Designing an antibody against a KTSC domain

The target was a KTSC domain-containing protein from Bacteroidota, and the binder was an antibody Fv.

Target sequence: MPSSVVLRINYHLELKALTVTFISGEIYLYENVPEKIYKEFKASVSKGNYLNRKIKKCYRAKKVL

Starting design: VH: QVQLQQSGPELVRPGVSVKISCKGSGYDFTQHLLHWVKQSHAESLEWIGVIQPRAGKKNYNQKFKDKATMTVDISSSTAYLELARLTSEDSAIYYCARDLNFLLYLDYWGQGTLVTVSS VL: DIVMTQTPKFLLVSAGDKVTITCKASQSDEPSLTWYQQKPGQSPKLLIYYSSIRQAGVPDRFTGSGYGTDFTFTISTVQAEDLAVYFCQQGYGQTVTFGGGTKVEIK

Here is the predicted structure of the unmutated complex.
Amino acid sequence: MPSSVVLRINYHLELKALTVTFISGEIYLYENVPEKIYKEFKASVSKGNYLNRKIKKCYRAKKVL
Amino acid sequence: QVQLQQSGPELVRPGVSVKISCKGSGYDFTQHLLHWVKQSHAESLEWIGVIQPRAGKKNYNQKFKDKATMTVDISSSTAYLELARLTSEDSAIYYCARDLNFLLYLDYWGQGTLVTVSS
Amino acid sequence: DIVMTQTPKFLLVSAGDKVTITCKASQSDEPSLTWYQQKPGQSPKLLIYYSSIRQAGVPDRFTGSGYGTDFTFTISTVQAEDLAVYFCQQGYGQTVTFGGGTKVEIK
Repeated sequence: MPSSVVLRINYHLELKALTVTFISGEIYLYENVPEKIYKEFKASVSKGNYLNRKIKKCYRAKKVL
Repeated sequence: QVQLQQSGPELVRPGVSVKISCKGSGYDFTQHLLHWVKQSHAESLEWIGVIQPRAGKKNYNQKFKDKATMTVDISSSTAYLELARLTSEDSAIYYCARDLNFLLYLDYWGQGTLVTVSS
Repeated sequence: DIVMTQTPKFLLVSAGDKVTITCKASQSDEPSLTWYQQKPGQSPKLLIYYSSIRQAGVPDRFTGSGYGTDFTFTISTVQAEDLAVYFCQQGYGQTVTFGGGTKVEIK
């Protein structure tokens, strides 16, 4: 499991690709993430909690680094 | 105007090492992955590896694990590639290239650094 | 590891001809492909990513298509300045793999 401390979130609208960078330096790409989910994630109080509850359960992940 | 400016050509003897540089400007150096690519011939691009500048996390092509060392200096926005124990097979143009939005697409490339290992 | 098989290796064409280059990936779970152009004496330049999306400033005559393991790059009406080597490259993954390149020459 990557660190729960999210450093950075990037989103590519056209590809619906959400990338999450952790303080550890690990980077994960989540596929087919709707823009609405990205915006909710970005606005969430606890990035780690939102990621675990809403994103990891719903979207395929690839480890980028 | 994103730019990746690489150090100049190197003419070196077999058996020594060389360290080449890649300075990024026009963007936030810490927000993009940086890749290194070897070009031995006009029709031969080989990926060496990728480095994440902030944390120093790296991933190498297995072929280059014992040949190449990637490092960064965040304060100068400069990445380095060190090539060890050079042979004639290491003679090539070496590029640094920036990742497109963490998708492993290379949207900007440096001008390349020619490394020539003398016979 | 993904193997990228790019064909043909060489094309000699006239200005105005259609150029078609193909890449085949050894695995189907890499659904996208990137295409680069390298003109003589220059660095590679990104033309197309995610199989079919043109980078900003890339002319309409350059197109890409495909899914799964079979991908196609096309220059609809080749021009003299299109003389270059073209490379495909896989998209998603922890590693990056390039095709063997296609040299396009204009007579």

The site was mostly a face of β-strands, with hydrophobic I27, L29, V64 and L65, polar N10, H12, T19 and T21, and positively charged R8 and K62. A helix contributed E14 and L15. Numbering runs sequentially along each chain. Antibody residues are marked heavy or light, and all others belong to the target.

All structures and binding effects described here were computed, not measured. Each variant was compared with the parent sequence, the best design up to that point.

1. Heavy V50I, heavy F102L and light Y50R together gave a poorer predicted binder. In the parent sequence, heavy F102 in CDR-H3 lay against N10, T19 and I27, light Y50 met L15, and heavy V50 grazed L65. The variant could not be placed reliably on the target, so contacts could not explain the loss.

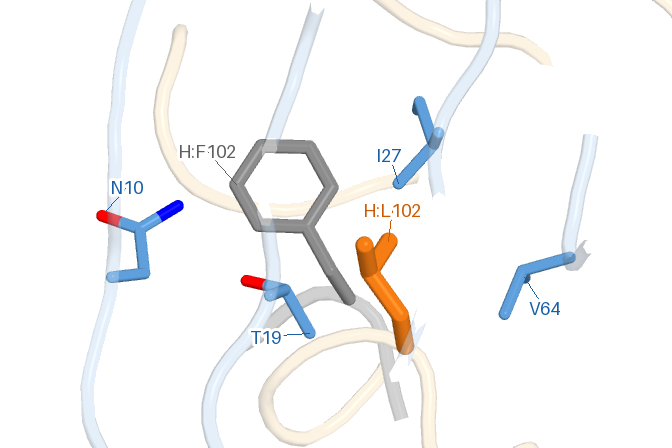
Heavy F102L near N10, T19 and I27, with the old side chain gray, the new one orange and target residues blue. These views use one predicted model apiece and draw its polar contacts as dashes; the text goes by what most predictions agree on, which may be fewer bonds.

2. Heavy Q31E with heavy A55V was predicted to be helpful. In CDR-H1, a glutamine that only brushed R8 became a glutamate forming a salt bridge with it, while the larger valine in CDR-H2 settled against G25. Heavy T30 lost its backbone hydrogen bond to R8, but light E30 gained a salt bridge to K62. Charge pairing and a closer fit may both have helped, and both mutations were kept.

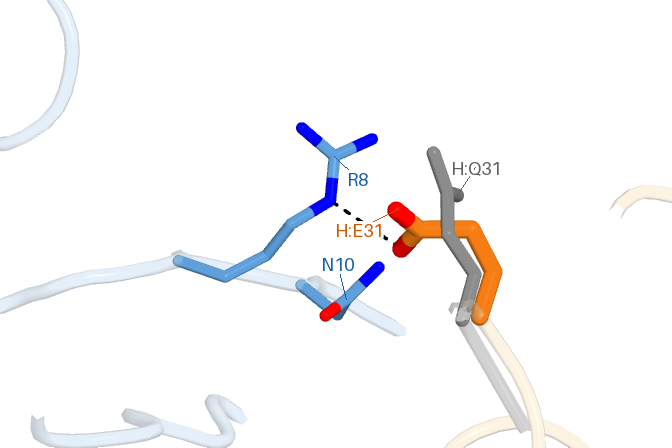
Heavy Q31E beside R8 and N10.

3. With heavy F102K and light Q94L, predicted affinity decreased. The lysine kept the ring's contact with I27 and hydrogen-bonded to N10 and T21, but left T19. The leucine in CDR-L3 retained K63 and added L65, while heavy N101 lost H12. New hydrogen bonds evidently did not guarantee a gain.

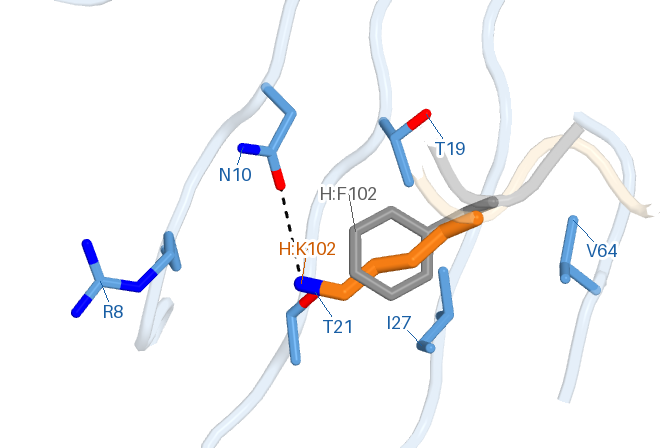
Heavy F102K among N10, T19, T21 and I27.

4. The predicted effect of heavy E31T, Q52Y and F102Y was negative. Both tyrosines touched more of the target, heavy Y52 adding T21, G25 and I27, and heavy Y102 adding R8. Threonine stayed against R8 but had no charge to pair with it, a loss that may have outweighed the extra packing.

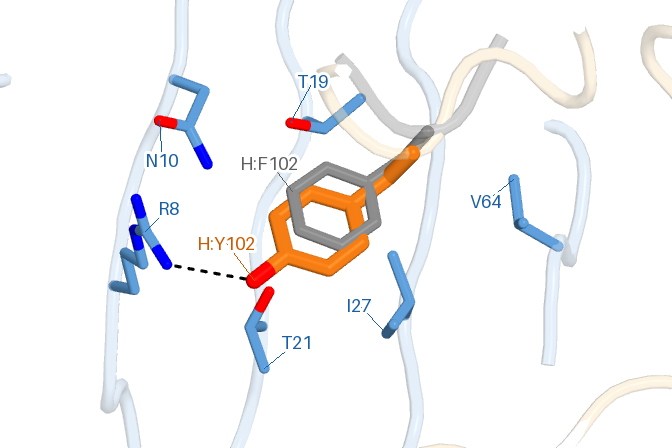
Heavy F102Y near R8, N10, T19 and I27.

5. Heavy V50M, F102M and L103I were predicted to be harmless but brought no gain. Heavy M50 pressed more closely on L65, whereas heavy M102 retained only I27, and heavy I103 held L29 but lost H12. These changes may have offset one another, and the parent sequence stayed.

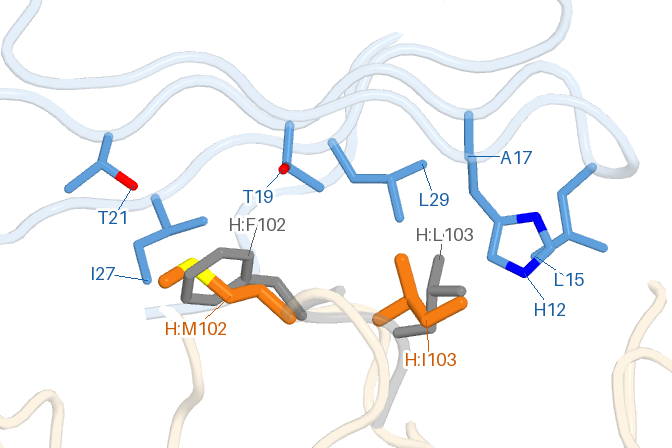
Heavy F102M and L103I near H12, T19, I27 and L29.

6. Light D29K, E30D and Y50N left predicted affinity about the same, and were not kept. Light residue 29 remained marginal to R60, the shorter aspartate preserved the salt bridge to K62, and asparagine still met L15. With those contacts surviving, little change was unsurprising.

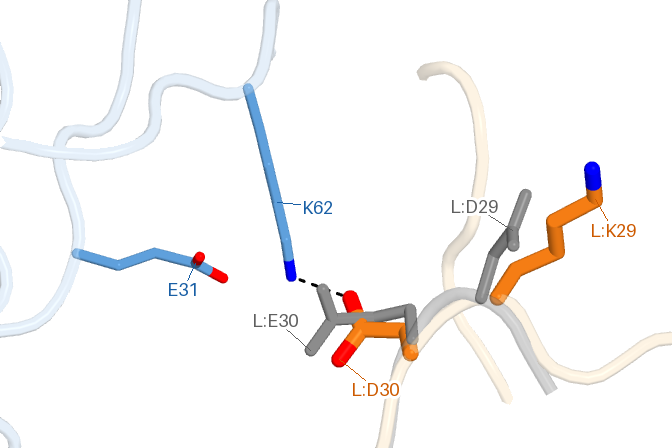
Light E30D and D29K near target E31 and K62.

7. Heavy Q52I, K57W and N59Y were predicted to diminish binding sharply. All three original CDR-H2 residues had bordered L65, and heavy K57 also lay along G25 and E26. No trustworthy binding position emerged. The bulky rings might have crowded this edge of the site, but the cause remained unresolved.

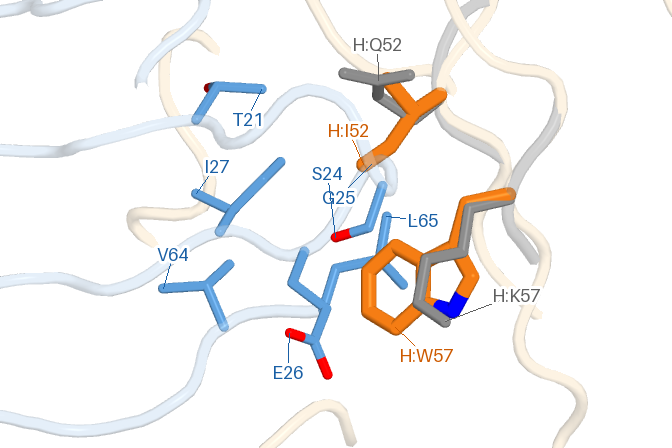
Heavy K57W and Q52I, laid onto the parent sequence's pose, near G25, E26, I27 and L65.

8. Heavy F102K alone had a neutral predicted effect and was not adopted. The lysine's hydrocarbon stem covered T19 and I27, as the ring had, and its tip hydrogen-bonded to N10 and T21. This looked like an even trade, suggesting that light Q94L, or the pairing, had caused the loss in variant 3.

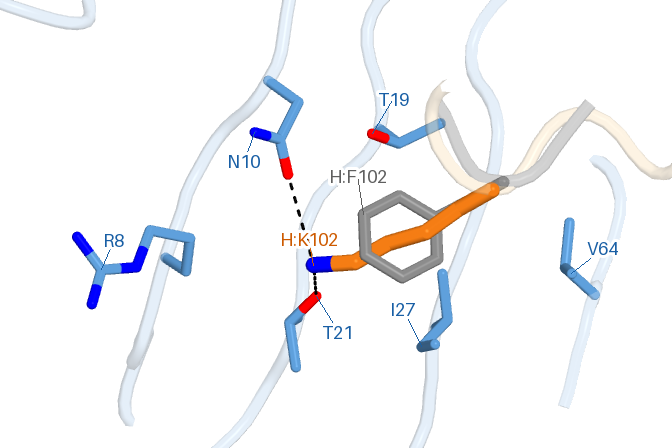
Heavy F102K beside N10, T19, T21 and I27.

9. Combining heavy E31Y with light G93M was predicted to be harmful. The first removed the acid paired with R8, and the second put a long side chain where glycine had skimmed K63 and V64. The modelled complex was too uncertain to show which mattered.

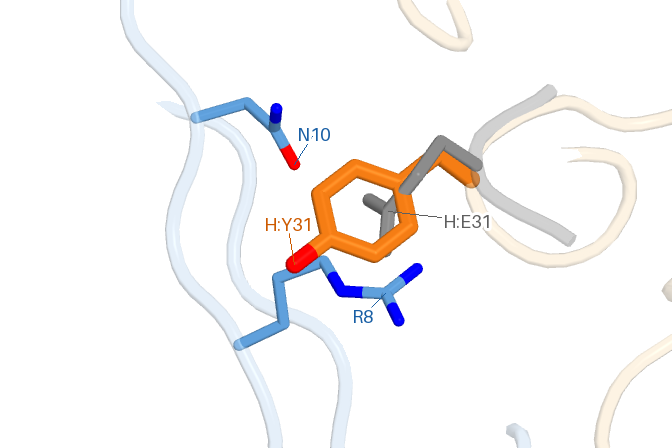
Heavy E31Y near R8 and N10.

10. Predicted affinity fell with heavy V55S, N101Q and F102Y. The small serine loosened the contact with G25, glutamine only grazed H12 where asparagine had rested against it, and tyrosine kept T19 and I27 but lost N10. The fit slackened in several places, so no one mutation could be blamed.

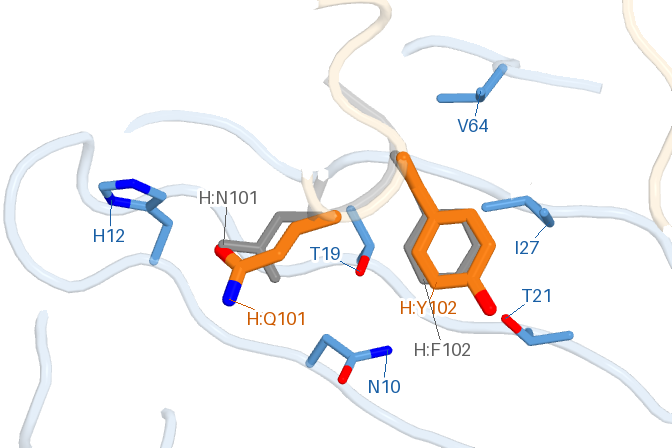
Heavy F102Y and N101Q near N10, H12, T19 and I27.

11. Heavy E31Y by itself made a poorer predicted binder. Tyrosine still lay against R8, and heavy T30 regained its backbone hydrogen bond there, but the salt bridge was gone. Together with variants 4 and 9, this implied that the position needed a negative charge more than mere contact.

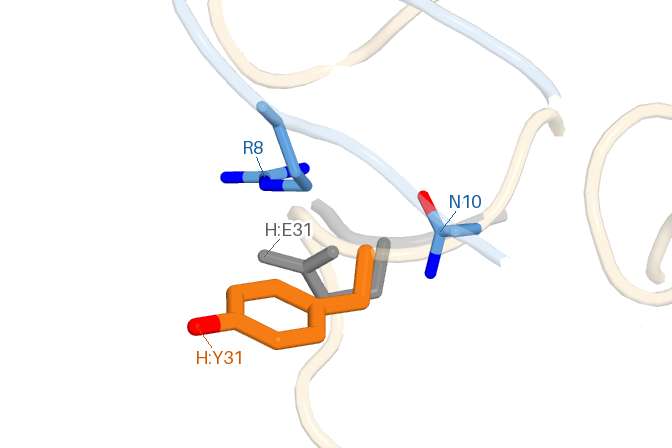
Heavy E31Y alongside R8 and N10.

12. Heavy N101Q, heavy F102K and light S32Y were predicted to boost binding. Glutamine maintained the contact with H12, and lysine hydrogen-bonded to T21 while staying against I27. In CDR-L1, tyrosine reached hydrophobic L29, whereas serine had made no lasting contact. Since heavy F102K alone had been neutral, the new ring was a plausible but untested source of the gain. All three entered the parent sequence.

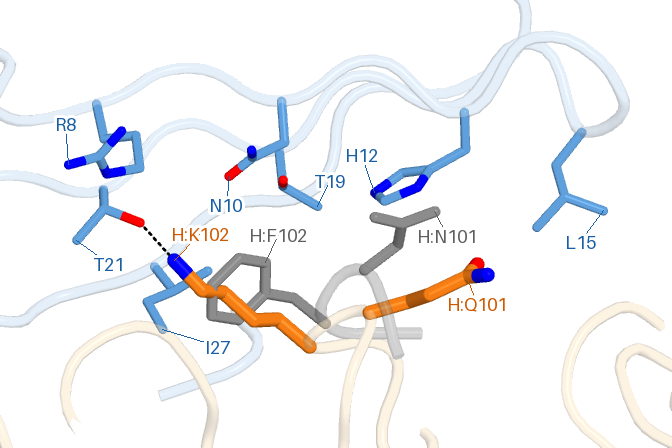
Heavy F102K and N101Q near H12, T21 and I27.

13. For heavy Q52L, the predicted effect was positive, and the mutation was retained. Glutamine had leaned on L65, while leucine sat against G25. Elsewhere, heavy L103 gained A17 and light E30 formed a salt bridge to R60. A moderately sized nonpolar side chain probably suited this largely hydrophobic patch and let the neighboring loops settle.

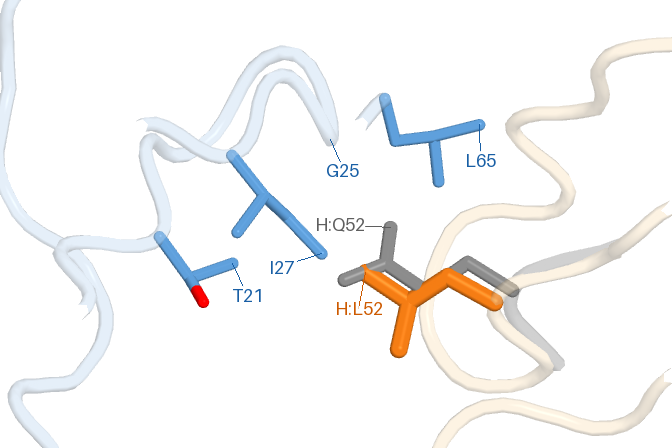
Heavy Q52L among T21, G25, I27 and L65.

14. Predicted affinity increased with heavy R54E, light T95P and light V96L. Glutamate kept the arginine's contact with L7 and formed a salt bridge to R8, replacing a like charge with an opposite one. Neither light residue touched the target steadily, before or after, yet the backbones of light G91 and Y92 gained hydrogen bonds to K62. Charge reversal and a reshaped CDR-L3 could each have contributed, and all three were carried forward.

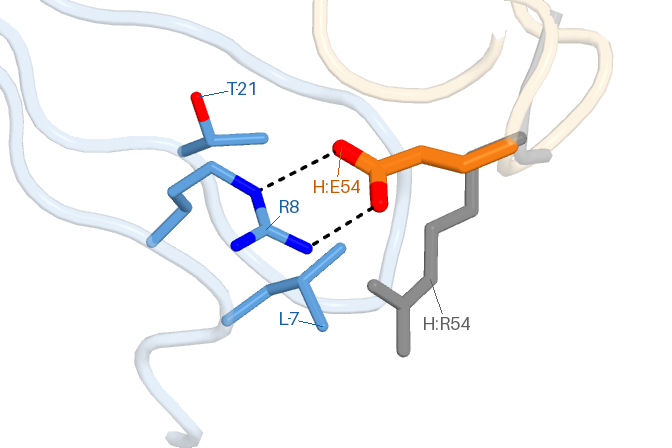
Heavy R54E beside L7 and R8.

15. Light I53Y, G93T and Q94L produced a better predicted binder and were all kept. Tyrosine in CDR-L2 covered E14 and L15, as isoleucine had. Threonine made no steady contact, and leucine gave up glutamine's hydrogen bond to the V64 backbone. Heavy L103 gained T19 and light Y92 closed against K62, but these mixed changes did not clearly explain the improvement. Light Q94L had also appeared in variant 3, so its effect may have depended on its surroundings.

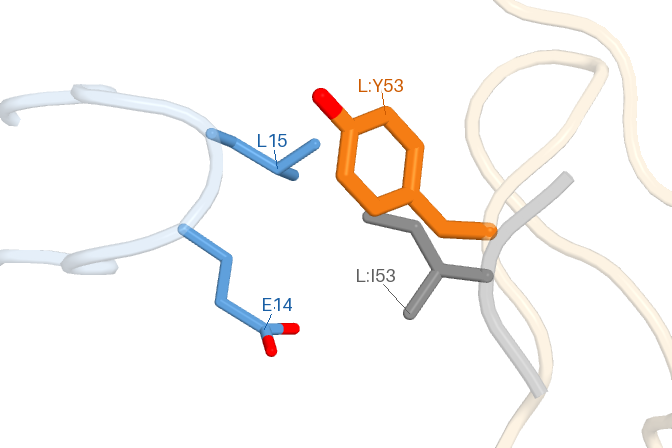
Light I53Y next to E14 and L15.

16. Heavy L52F with heavy K57R was predicted to diminish binding. Phenylalanine pressed against T21, G25 and I27, which leucine now only skimmed. Arginine added contact with E26 and a hydrogen bond to the S24 backbone, but brought its positive charge near K63. That repulsion, or heavy L103 losing T19, may have outweighed the additions.

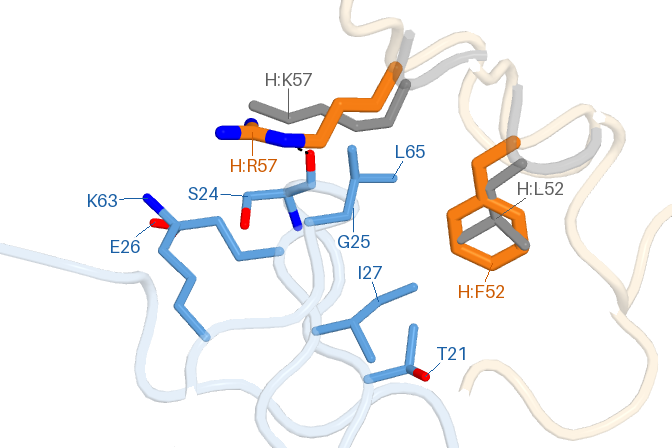
Heavy K57R and L52F near S24, G25, I27 and K63.

17. Heavy E54M, heavy Y105P and light Y53F had a negative predicted effect. Methionine touched L7 and R8 but could not form the salt bridge. Proline dropped a faint contact with H12, which heavy Q101 and light Y49 also engaged less, while phenylalanine still covered E14 and L15. The missing charge and a disturbed CDR-H3 were both plausible causes.

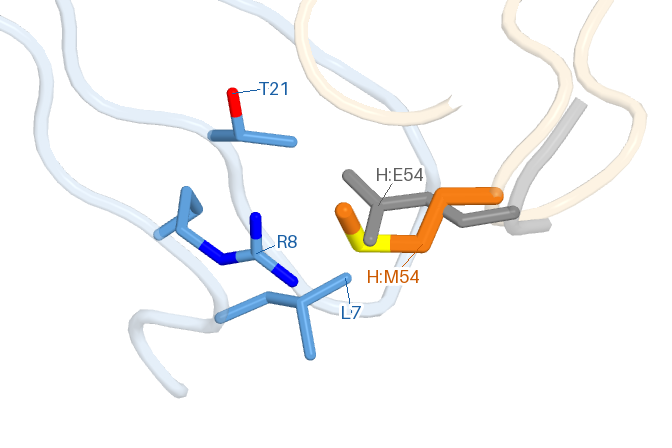
Heavy E54M near L7 and R8.

18. Heavy K57R, light Y50P and light Y92F were predicted to be harmful. Arginine again approached K63, and proline largely withdrew from L15. Phenylalanine preserved the backbone hydrogen bond to K62 but lost tyrosine's packing there. Repulsion and thinner packing could each have played a part.

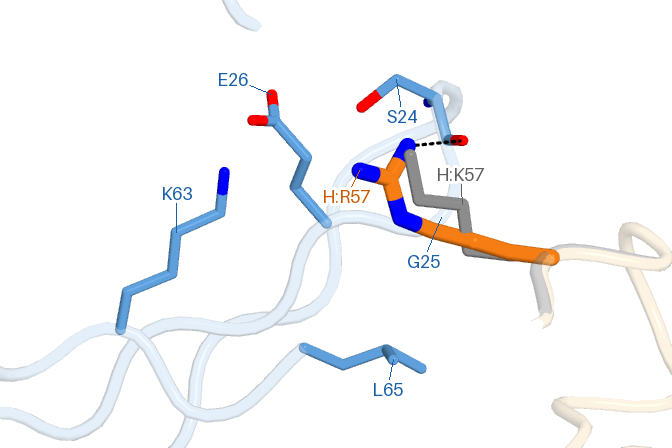
Heavy K57R near G25, E26, K63 and L65.

Variant 15 was the best overall, a far better predicted binder than the starting design, with a confidently modelled interface. It carried heavy Q31E, Q52L, R54E, A55V, N101Q and F102K, and light S32Y, I53Y, G93T, Q94L, T95P and V96L.

Final design: VH: QVQLQQSGPELVRPGVSVKISCKGSGYDFTEHLLHWVKQSHAESLEWIGVILPEVGKKNYNQKFKDKATMTVDISSSTAYLELARLTSEDSAIYYCARDLQKLLYLDYWGQGTLVTVSS VL: DIVMTQTPKFLLVSAGDKVTITCKASQSDEPYLTWYQQKPGQSPKLLIYYSSYRQAGVPDRFTGSGYGTDFTFTISTVQAEDLAVYFCQQGYTLPLTFGGGTKVEIK

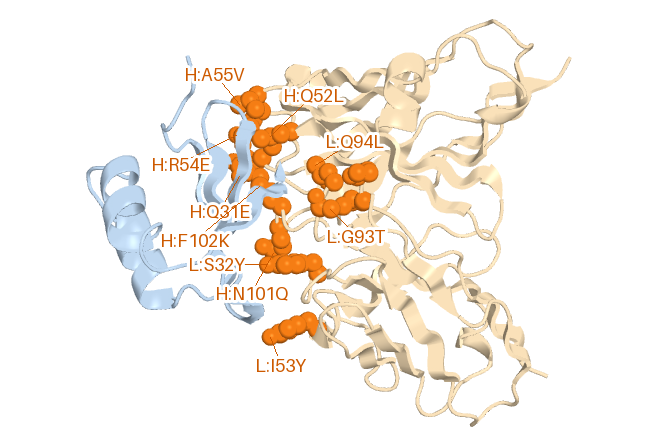
The whole final complex, with the target pale blue, the binder pale orange and side chains that differ from the start as orange spheres.

The predictions favored acids at heavy 31 and 54, both paired with R8, with the more direct evidence at heavy 31. Across the strands they favored leucines at heavy 33, 103 and 104 against I27, L29 and V64, and leucine over glutamine at heavy 52. Heavy 102 accepted either phenylalanine or lysine, each able to cover I27. In the favored light chain, tyrosines at 32, 49, 50, 53 and 92 covered L29, H12, the helix and K62, though light 50 seemed to tolerate asparagine. An acid at light 30 paired with K62 or R60.

The predictions argued against removing the acids around R8. More tentatively, since these changes came only in combinations, they disfavored aromatic rings at heavy 52, tyrosine at heavy 102, and arginine or tryptophan in place of heavy K57.